Side-chain edits in a minibinder against a Bacteroidia C_GCAxxG_C_C family protein

The residue that catches the eye at this site is a loop histidine on the target, a C_GCAxxG_C_C family protein from Bacteroidia. A 77-residue minibinder lays its second helix against it. All the structures and binding effects here are computed, and none has been measured.

Target sequence: MSFFHKRSKAETALKCFHKPPGYYNCAQAVFKAFQEEFDISNERIAEFAKYGNGKAEKGYCGAYYAAKELLKDQPELLKEFQTLFQEKSEYLTCFDIRFNYTMSCKNLVRLSSDLLEKLVPVEDAKK

Starting binder: GKEEFIEILDEYESEDVDEMRGDLIEAIFFIEDGSVFSDEQNRNYIKRILDMLVEKNESYRPLKDKLMEVVDEKLAQ

This is the structural model for those sequences.
Amino acid sequence: MSFFHKRSKAETALKCFHKPPGYYNCAQAVFKAFQEEFDISNERIAEFAKYGNGKAEKGYCGAYYAAKELLKDQPELLKEFQTLFQEKSEYLTCFDIRFNYTMSCKNLVRLSSDLLEKLVPVEDAKK
Amino acid sequence: GKEEFIEILDEYESEDVDEMRGDLIEAIFFIEDGSVFSDEQNRNYIKRILDMLVEKNESYRPLKDKLMEVVDEKLAQ
């Protein structure tokens, strides 16, 4: 029996992160990876073009901000996500991350997507 | 502007450039669209990344020179 390997959320996000055809920013890339699970419209993904560049609430990293928005109605998961994200990135804002160069934007997108995939109750495809 | 920056960057199809692509694009967008960073901070960030690429392989020096010219032309406006 042929069994195709399921692409991780991080792989999905990174395929579109500043790459054709959409050239999505970090927030949009995370949204795109979770589009089906959170029923995200293409219009809402387009709206998040504005939330890269440190323009999200409080200057949040766009990859972090996208996940925060997806978890807004699940405050315990959001708190856990924030803690785990910050343990790796050291900071939550674009300013502090870039000034201290603690992680590349690509790795922030990967981190956000990996954490969301682990924390959101989603059926494990290998089972 | 940012369109020219992306076109120059896309001429370099390497894993080294791919790793830094997002950081470079986000920084030029900060300069053009505004950000919490000053223009000098954004320029220094771009230069820091491009210097890291050149240090890894001198063949990236033309990429650095072209991209810094685009940045500096934008900042002179």

That histidine is target H18, initially touched by binder R21, I25 and E26. On the same helix, binder D18 and E19 pair with target lysines, and D23 sits against target S104 and C105. Binder helix 3 covers target R98 and Y101. Each mutant is made from, and compared with, the best design so far, called the incumbent.

1. Mutant: F30G with F37P; predicted classification: affinity-enhancing. Removing the helix 2 ring leaves G30 only grazing target N53, while proline in the following loop keeps the contact with target F95. Binder S35 now hydrogen-bonds to target N53 and rests on target K55, and binder E26 bonds to the backbone of target C26. Glycine may make room for its neighbours, though neither edit is tested alone. Both carry forward.

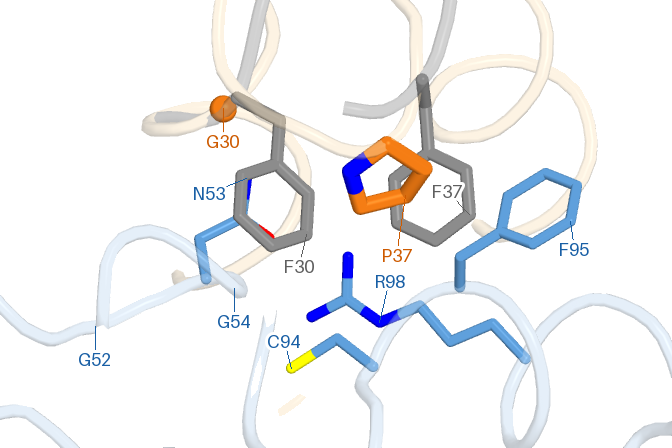
F30G and F37P near target N53 and F95, with old side chains gray, new ones orange and target residues blue. Each close-up shows one of several predicted models, with close polar atoms joined by dashes; the text goes by what most predictions agree on, which may be fewer bonds.

2. With D23F and Q41F in place, the binder is predicted to fall far short of the incumbent. Binder D23 normally hydrogen-bonds to the backbone of target C105 and K106, while Q41, on helix 3, lies against target F95 and F99. The mutant cannot be placed reliably. Phenylalanine cannot make the aspartate's bonds, which is one plausible cause.

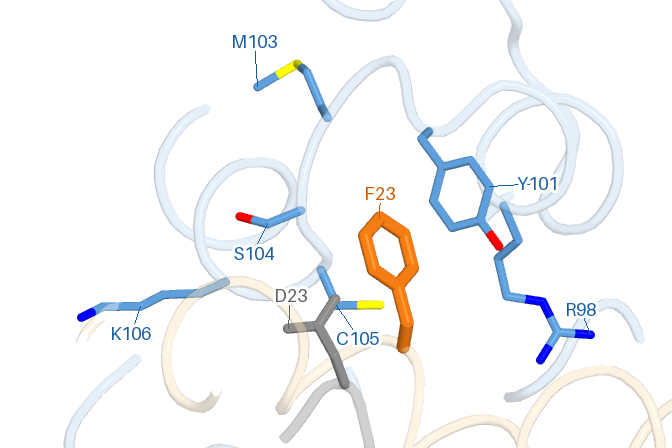
D23F beside target S104, C105 and K106.

3. What E19L and D23P do, basically, is sharply reduce predicted binding. No trustworthy complex emerges. Leucine lacks the charge for binder E19's salt bridge to target K106, and proline lacks the carboxylate that binder D23 offers the target backbone. Proline may also distort helix 2.

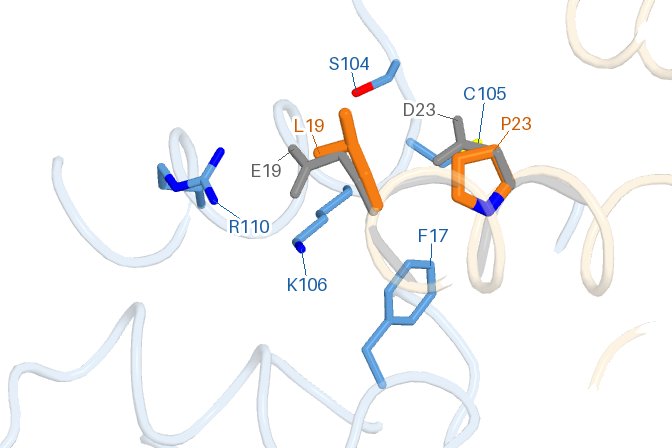
E19L and D23P laid onto the earlier design's pose, near target S104, C105 and K106.

4. Mutant: R21P with R48L; predicted classification: strongly affinity-reducing. In the incumbent, R21 on helix 2 hydrogen-bonds to the backbone of target H18, and R48 on helix 3 leans on target Y101. The mutant's binding position is uncertain, so a lost bond or a proline-strained helix can only be suspected.

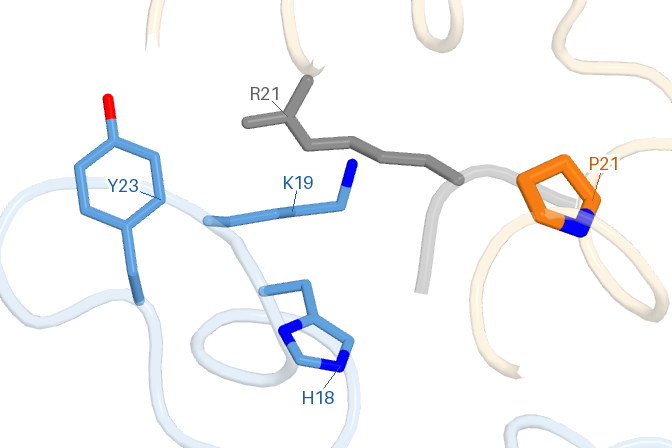
R21P near target H18, K19 and Y23.

5. With R21Y and Q41E in place, the modelled binder badly underperforms the incumbent. Again it has no dependable placement. Tyrosine may not reproduce the arginine's bond to the backbone of target H18, and glutamate puts a charge where neutral glutamine meets the greasy rings of target F95 and F99. Either could be costly.

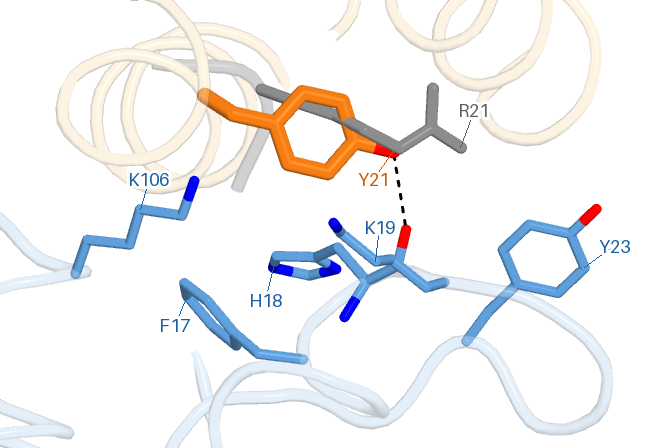
R21Y with target F17, H18, K19 and Y23.

6. What D33Q and V36A do is boost predicted binding. Binder D33, on helix 2, gives up a salt bridge to target K55, and loop residue V36 its faint touch on target N53 and G54. Neither replacement holds a lasting contact, and binder S35 loses its grip too. Meanwhile binder F29 reaches target H18, and binder N42 bonds to target N53, so the benefit may be indirect. Both edits are kept.

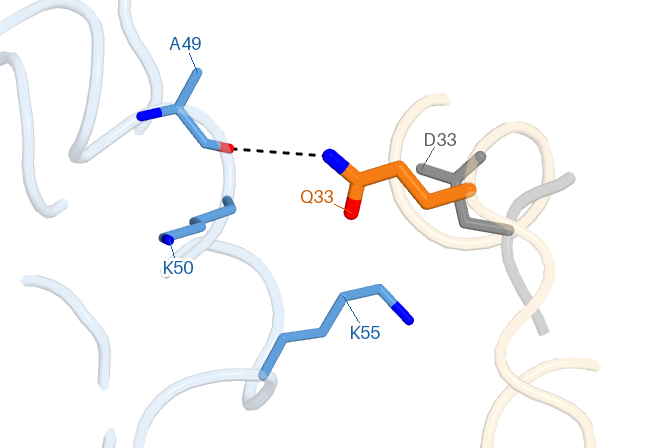
D33Q near target A49, K50 and K55.

7. Mutant: E19W with Y45Q; predicted classification: strongly affinity-reducing. The edits remove the acid paired with target K106 and the helix 3 ring lying on target R98 and Y101. Aromatic rings suit flat partners like those, so both losses could matter, but there is no reliable complex to inspect.

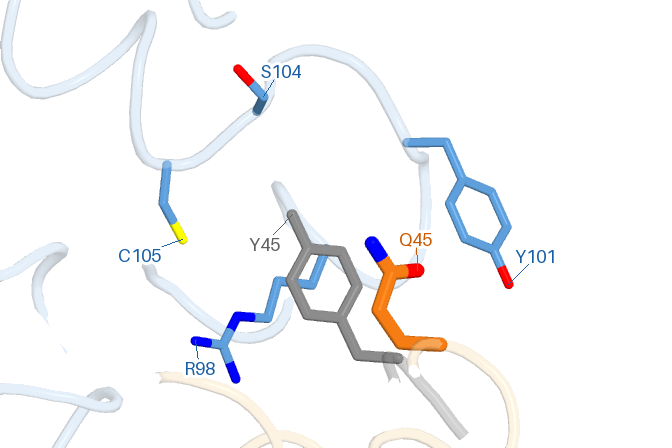
Y45Q beside target R98 and Y101.

8. With I25L and S35K in place, the binder is predicted to outperform the incumbent. Leucine on helix 2 covers target H18 as isoleucine does, and the loop lysine finds no stable partner where serine brushes target K55. Further off, binder D18 gains a salt bridge to target K106, and binder E19 bonds to target S104 and N107, although binder F29 leaves target H18. The edited residues' own contacts don't explain the gain. Both edits carry forward.

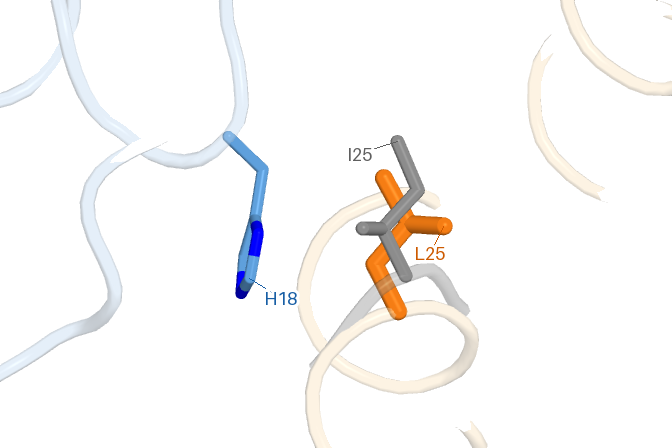
I25L against target H18.

9. What L25S and N42W do, basically, is cut predicted binding severely. Serine still touches target H18 but offers less nonpolar surface. On helix 3, tryptophan trades the asparagine's hydrogen bonds to target N53 and R98 for packing against target F95, R98 and F99. The links just gained by binder D18 and E19 also vanish. Added bulk seems a poor exchange for these polar contacts.

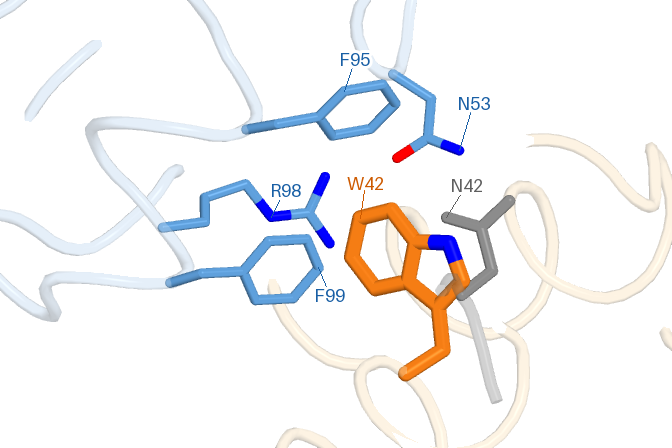
N42W among target N53, F95, R98 and F99.

10. Mutant: E19A with D23Y; predicted classification: strongly affinity-reducing. Alanine drops the glutamate's polar links to target S104, K106 and N107. Tyrosine spreads out to target R98 and Y101 and bonds to the backbone of target M103 instead of C105. The whole binder shifts, and its R21 lets go of target H18, perhaps because the ring doesn't fit the aspartate's space.

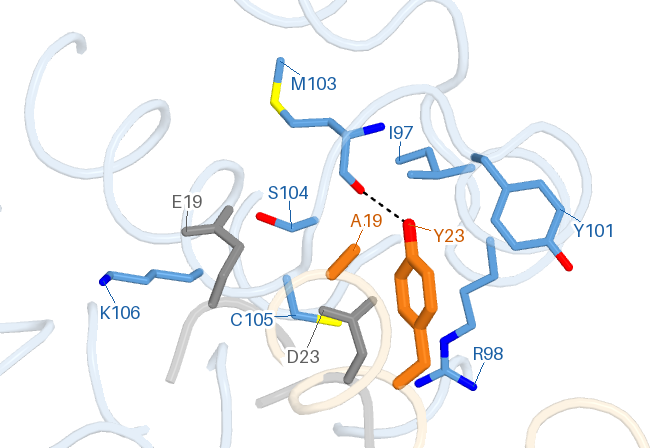
E19A and D23Y with target R98, Y101, M103, C105 and K106.

11. With D23A and Y45F in place, the binder trails the incumbent by a wide computed margin. Alanine still touches target C105 but loses the backbone hydrogen bond there, along with contact with target S104. Phenylalanine stays on target R98, although binder R48 loses its bond to that residue's backbone. The missing aspartate looks the likelier cause, but the tyrosine hydroxyl may count too.

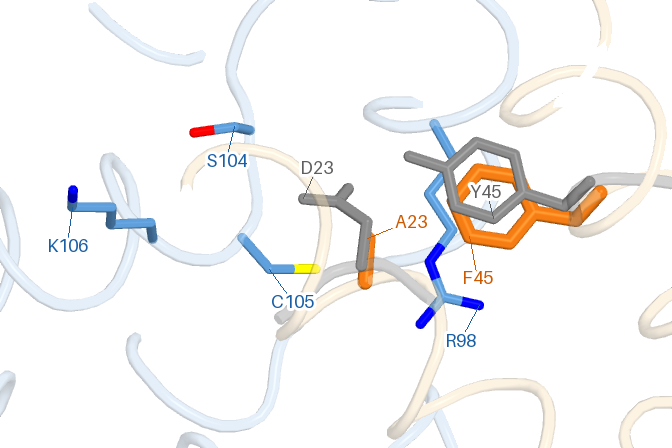
D23A and Y45F near target R98, S104 and C105.

12. What I6V and E26M do is greatly weaken predicted binding. Binder I6, on helix 1, normally touches target Y23. Binder E26 nestles deep in the site, hydrogen-bonding to target H18 and the backbone of target C26 and N53. Methionine has similar reach but no carboxylate, which may be why the mutant finds no convincing placement.

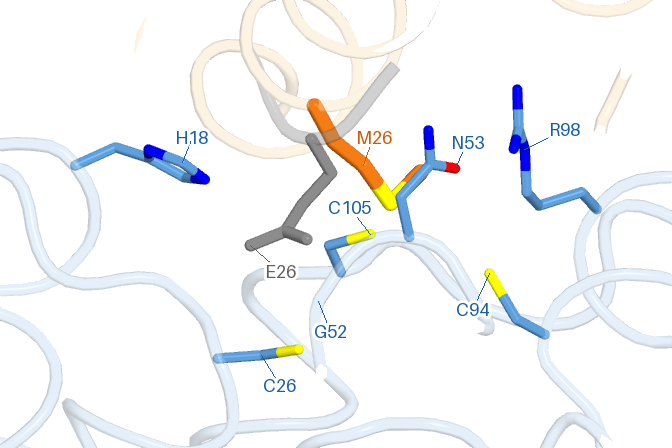
E26M among target H18, C26, N53 and C105.

13. Mutant: K35S with P37F; predicted classification: affinity-enhancing. Both loop positions return to their starting residues. In the incumbent neither keeps hold of the target, whereas S35 now meets target N53 and F37 settles against target N53, C94, F95 and R98. Binder F29 also picks up target H18 and Y23. The F37 ring plausibly fills space that proline leaves empty, suggesting that mutant 1 improves despite its proline. Both edits are kept.

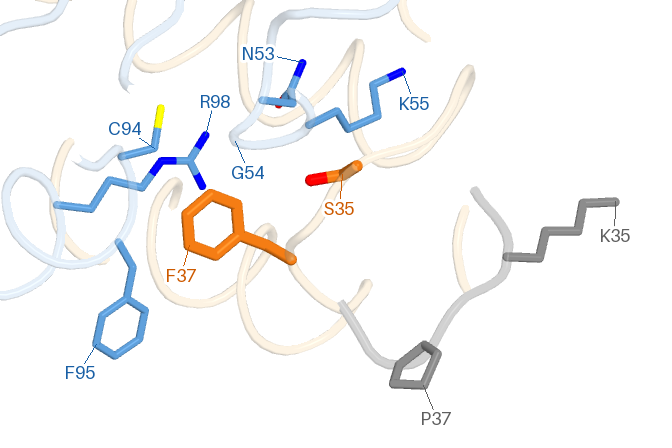
K35S and P37F near target N53, C94, F95 and R98, with the old binder laid onto the new pose.

14. With E19T and E26Y in place, the binder is expected to do far worse than the incumbent. The shorter threonine loses the hydrogen bonds to target S104 and N107. Tyrosine touches more of the target and keeps the bond to the backbone of target C26, but loses the glutamate's side-chain bonds to target H18 and N53. Broader contact apparently cannot make up for the two acids.

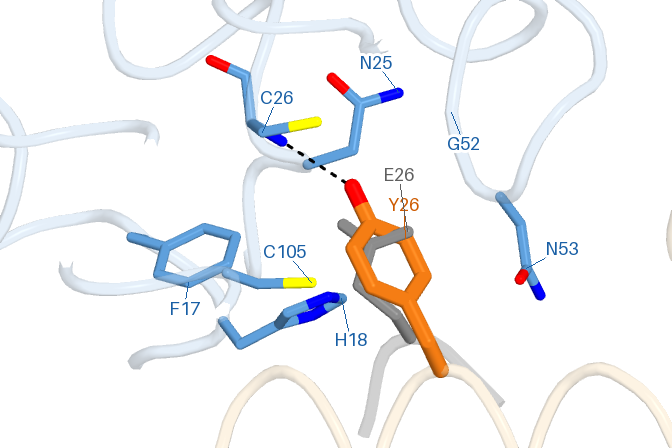
E26Y surrounded by target F17, H18, N25, C26 and N53.

15. What G30Q and R48L do, basically, is reduce modelled binding steeply. Glutamine adds a hydrogen bond to the backbone of target G52 and presses on target N53, which glycine only skims. Leucine loses the arginine's bonds to the backbone of target R98 and F99 and gains nothing lasting. That loss, crowding at binder position 30, or both could be responsible.

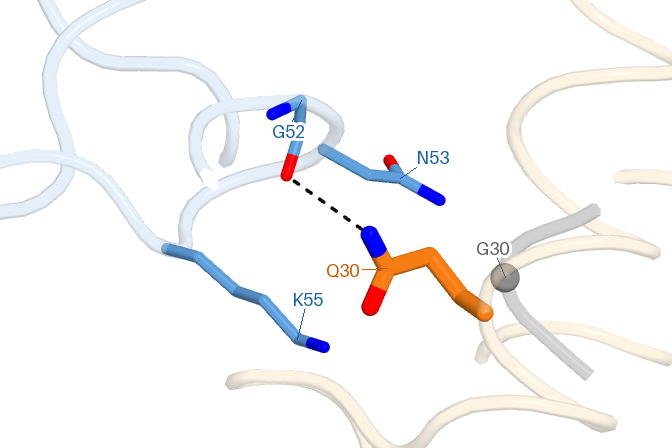
G30Q beside target G52, N53 and K55.

16. Mutant: L25S with F37Y; predicted classification: affinity-reducing. Tyrosine keeps the phenylalanine's partners and adds a bond to the backbone of target F95, while binder Y45 slips off target Y101. Serine remains against target H18. Since L25S also appears in mutant 9, thinner cover of the histidine is a reasonable suspect, though it is never tested alone.

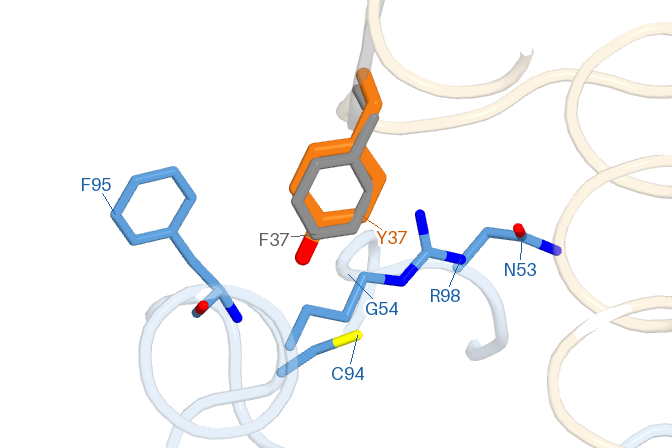
F37Y with target N53, C94, F95 and R98.

17. With F29L and G30T in place, the binder is predicted to land far below the incumbent. Binder F29 spans target H18 and Y23, whereas leucine hardly reaches the target. Threonine hydrogen-bonds to target N53 and R98, but binder A36 loses its backbone bond to the former, and binder N42 and R48 their bonds to the latter. The new contacts may be displacing better ones.

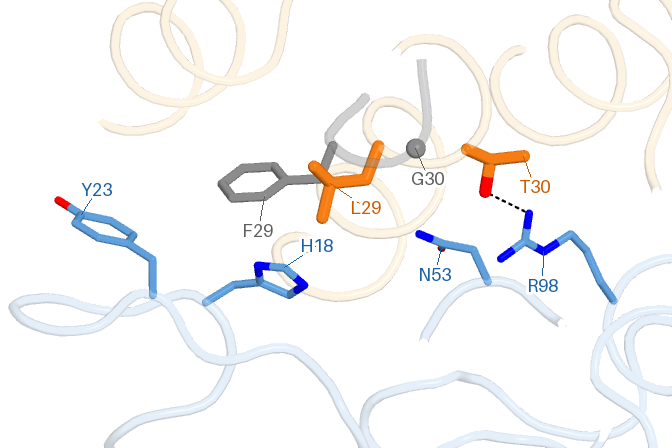
F29L and G30T near target H18, Y23, N53 and R98.

18. What D23S and G30T do is lower predicted binding a great deal. Serine keeps the bond to the backbone of target C105 but loses target Y101 and S104. Threonine again bonds to target N53, and binder S35 and A36 lose their links to it. This repetition suggests that a side chain at binder position 30 competes with the loop, though the smaller, uncharged serine may share the blame. The incumbent stays.

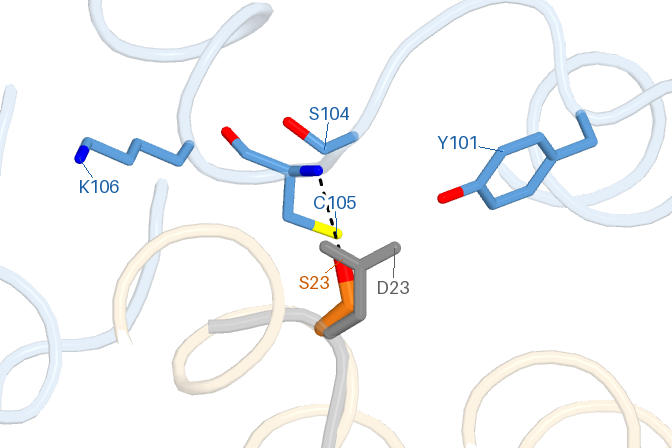
D23S beside target Y101, S104, C105 and K106.

The best design overall is mutant 13, which is predicted to bind far better than the start and has a confidently modelled interface. Its net edits are I25L, F30G, D33Q and V36A.

Final binder: GKEEFIEILDEYESEDVDEMRGDLLEAIFGIEQGSAFSDEQNRNYIKRILDMLVEKNESYRPLKDKLMEVVDEKLAQ

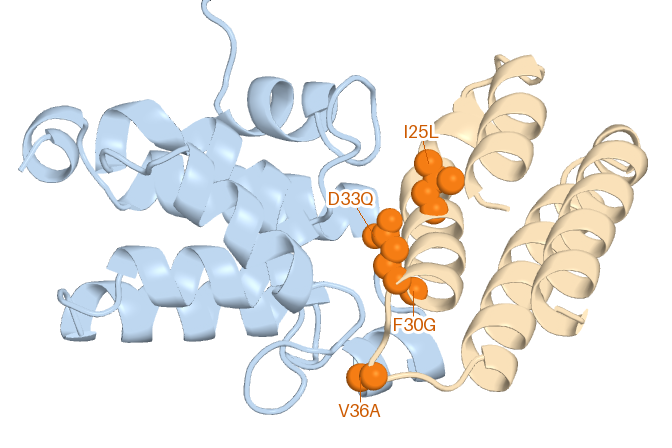
The whole final complex, with the target pale blue, the binder pale orange and side chains that differ from the start as orange spheres.

So what does this target want? Every edit comes paired with another, so preferences at single positions are inferences. On binder helix 2, the predictions favor acids: E19 toward target S104 and N107, D23 at the backbone of target C105, and E26 among target H18, C26 and N53. Around target H18 they favor nonpolar cover from binder L25 and F29, plus a hydrogen bond from binder R21.

Near target N53, the favored arrangement is glycine at binder position 30, small loop residues at 35 and 36, and phenylalanine at 37 reaching target C94, F95 and R98. On binder helix 3, polar N42, aromatic Y45 and long, basic R48 suit the target stretch from R98 to Y101.

The predictions argue against prolines in helix 2, replacing those three acids, shrinking the cover over the target histidine, and filling binder position 30. They also disfavor buying extra packing at the cost of established hydrogen bonds.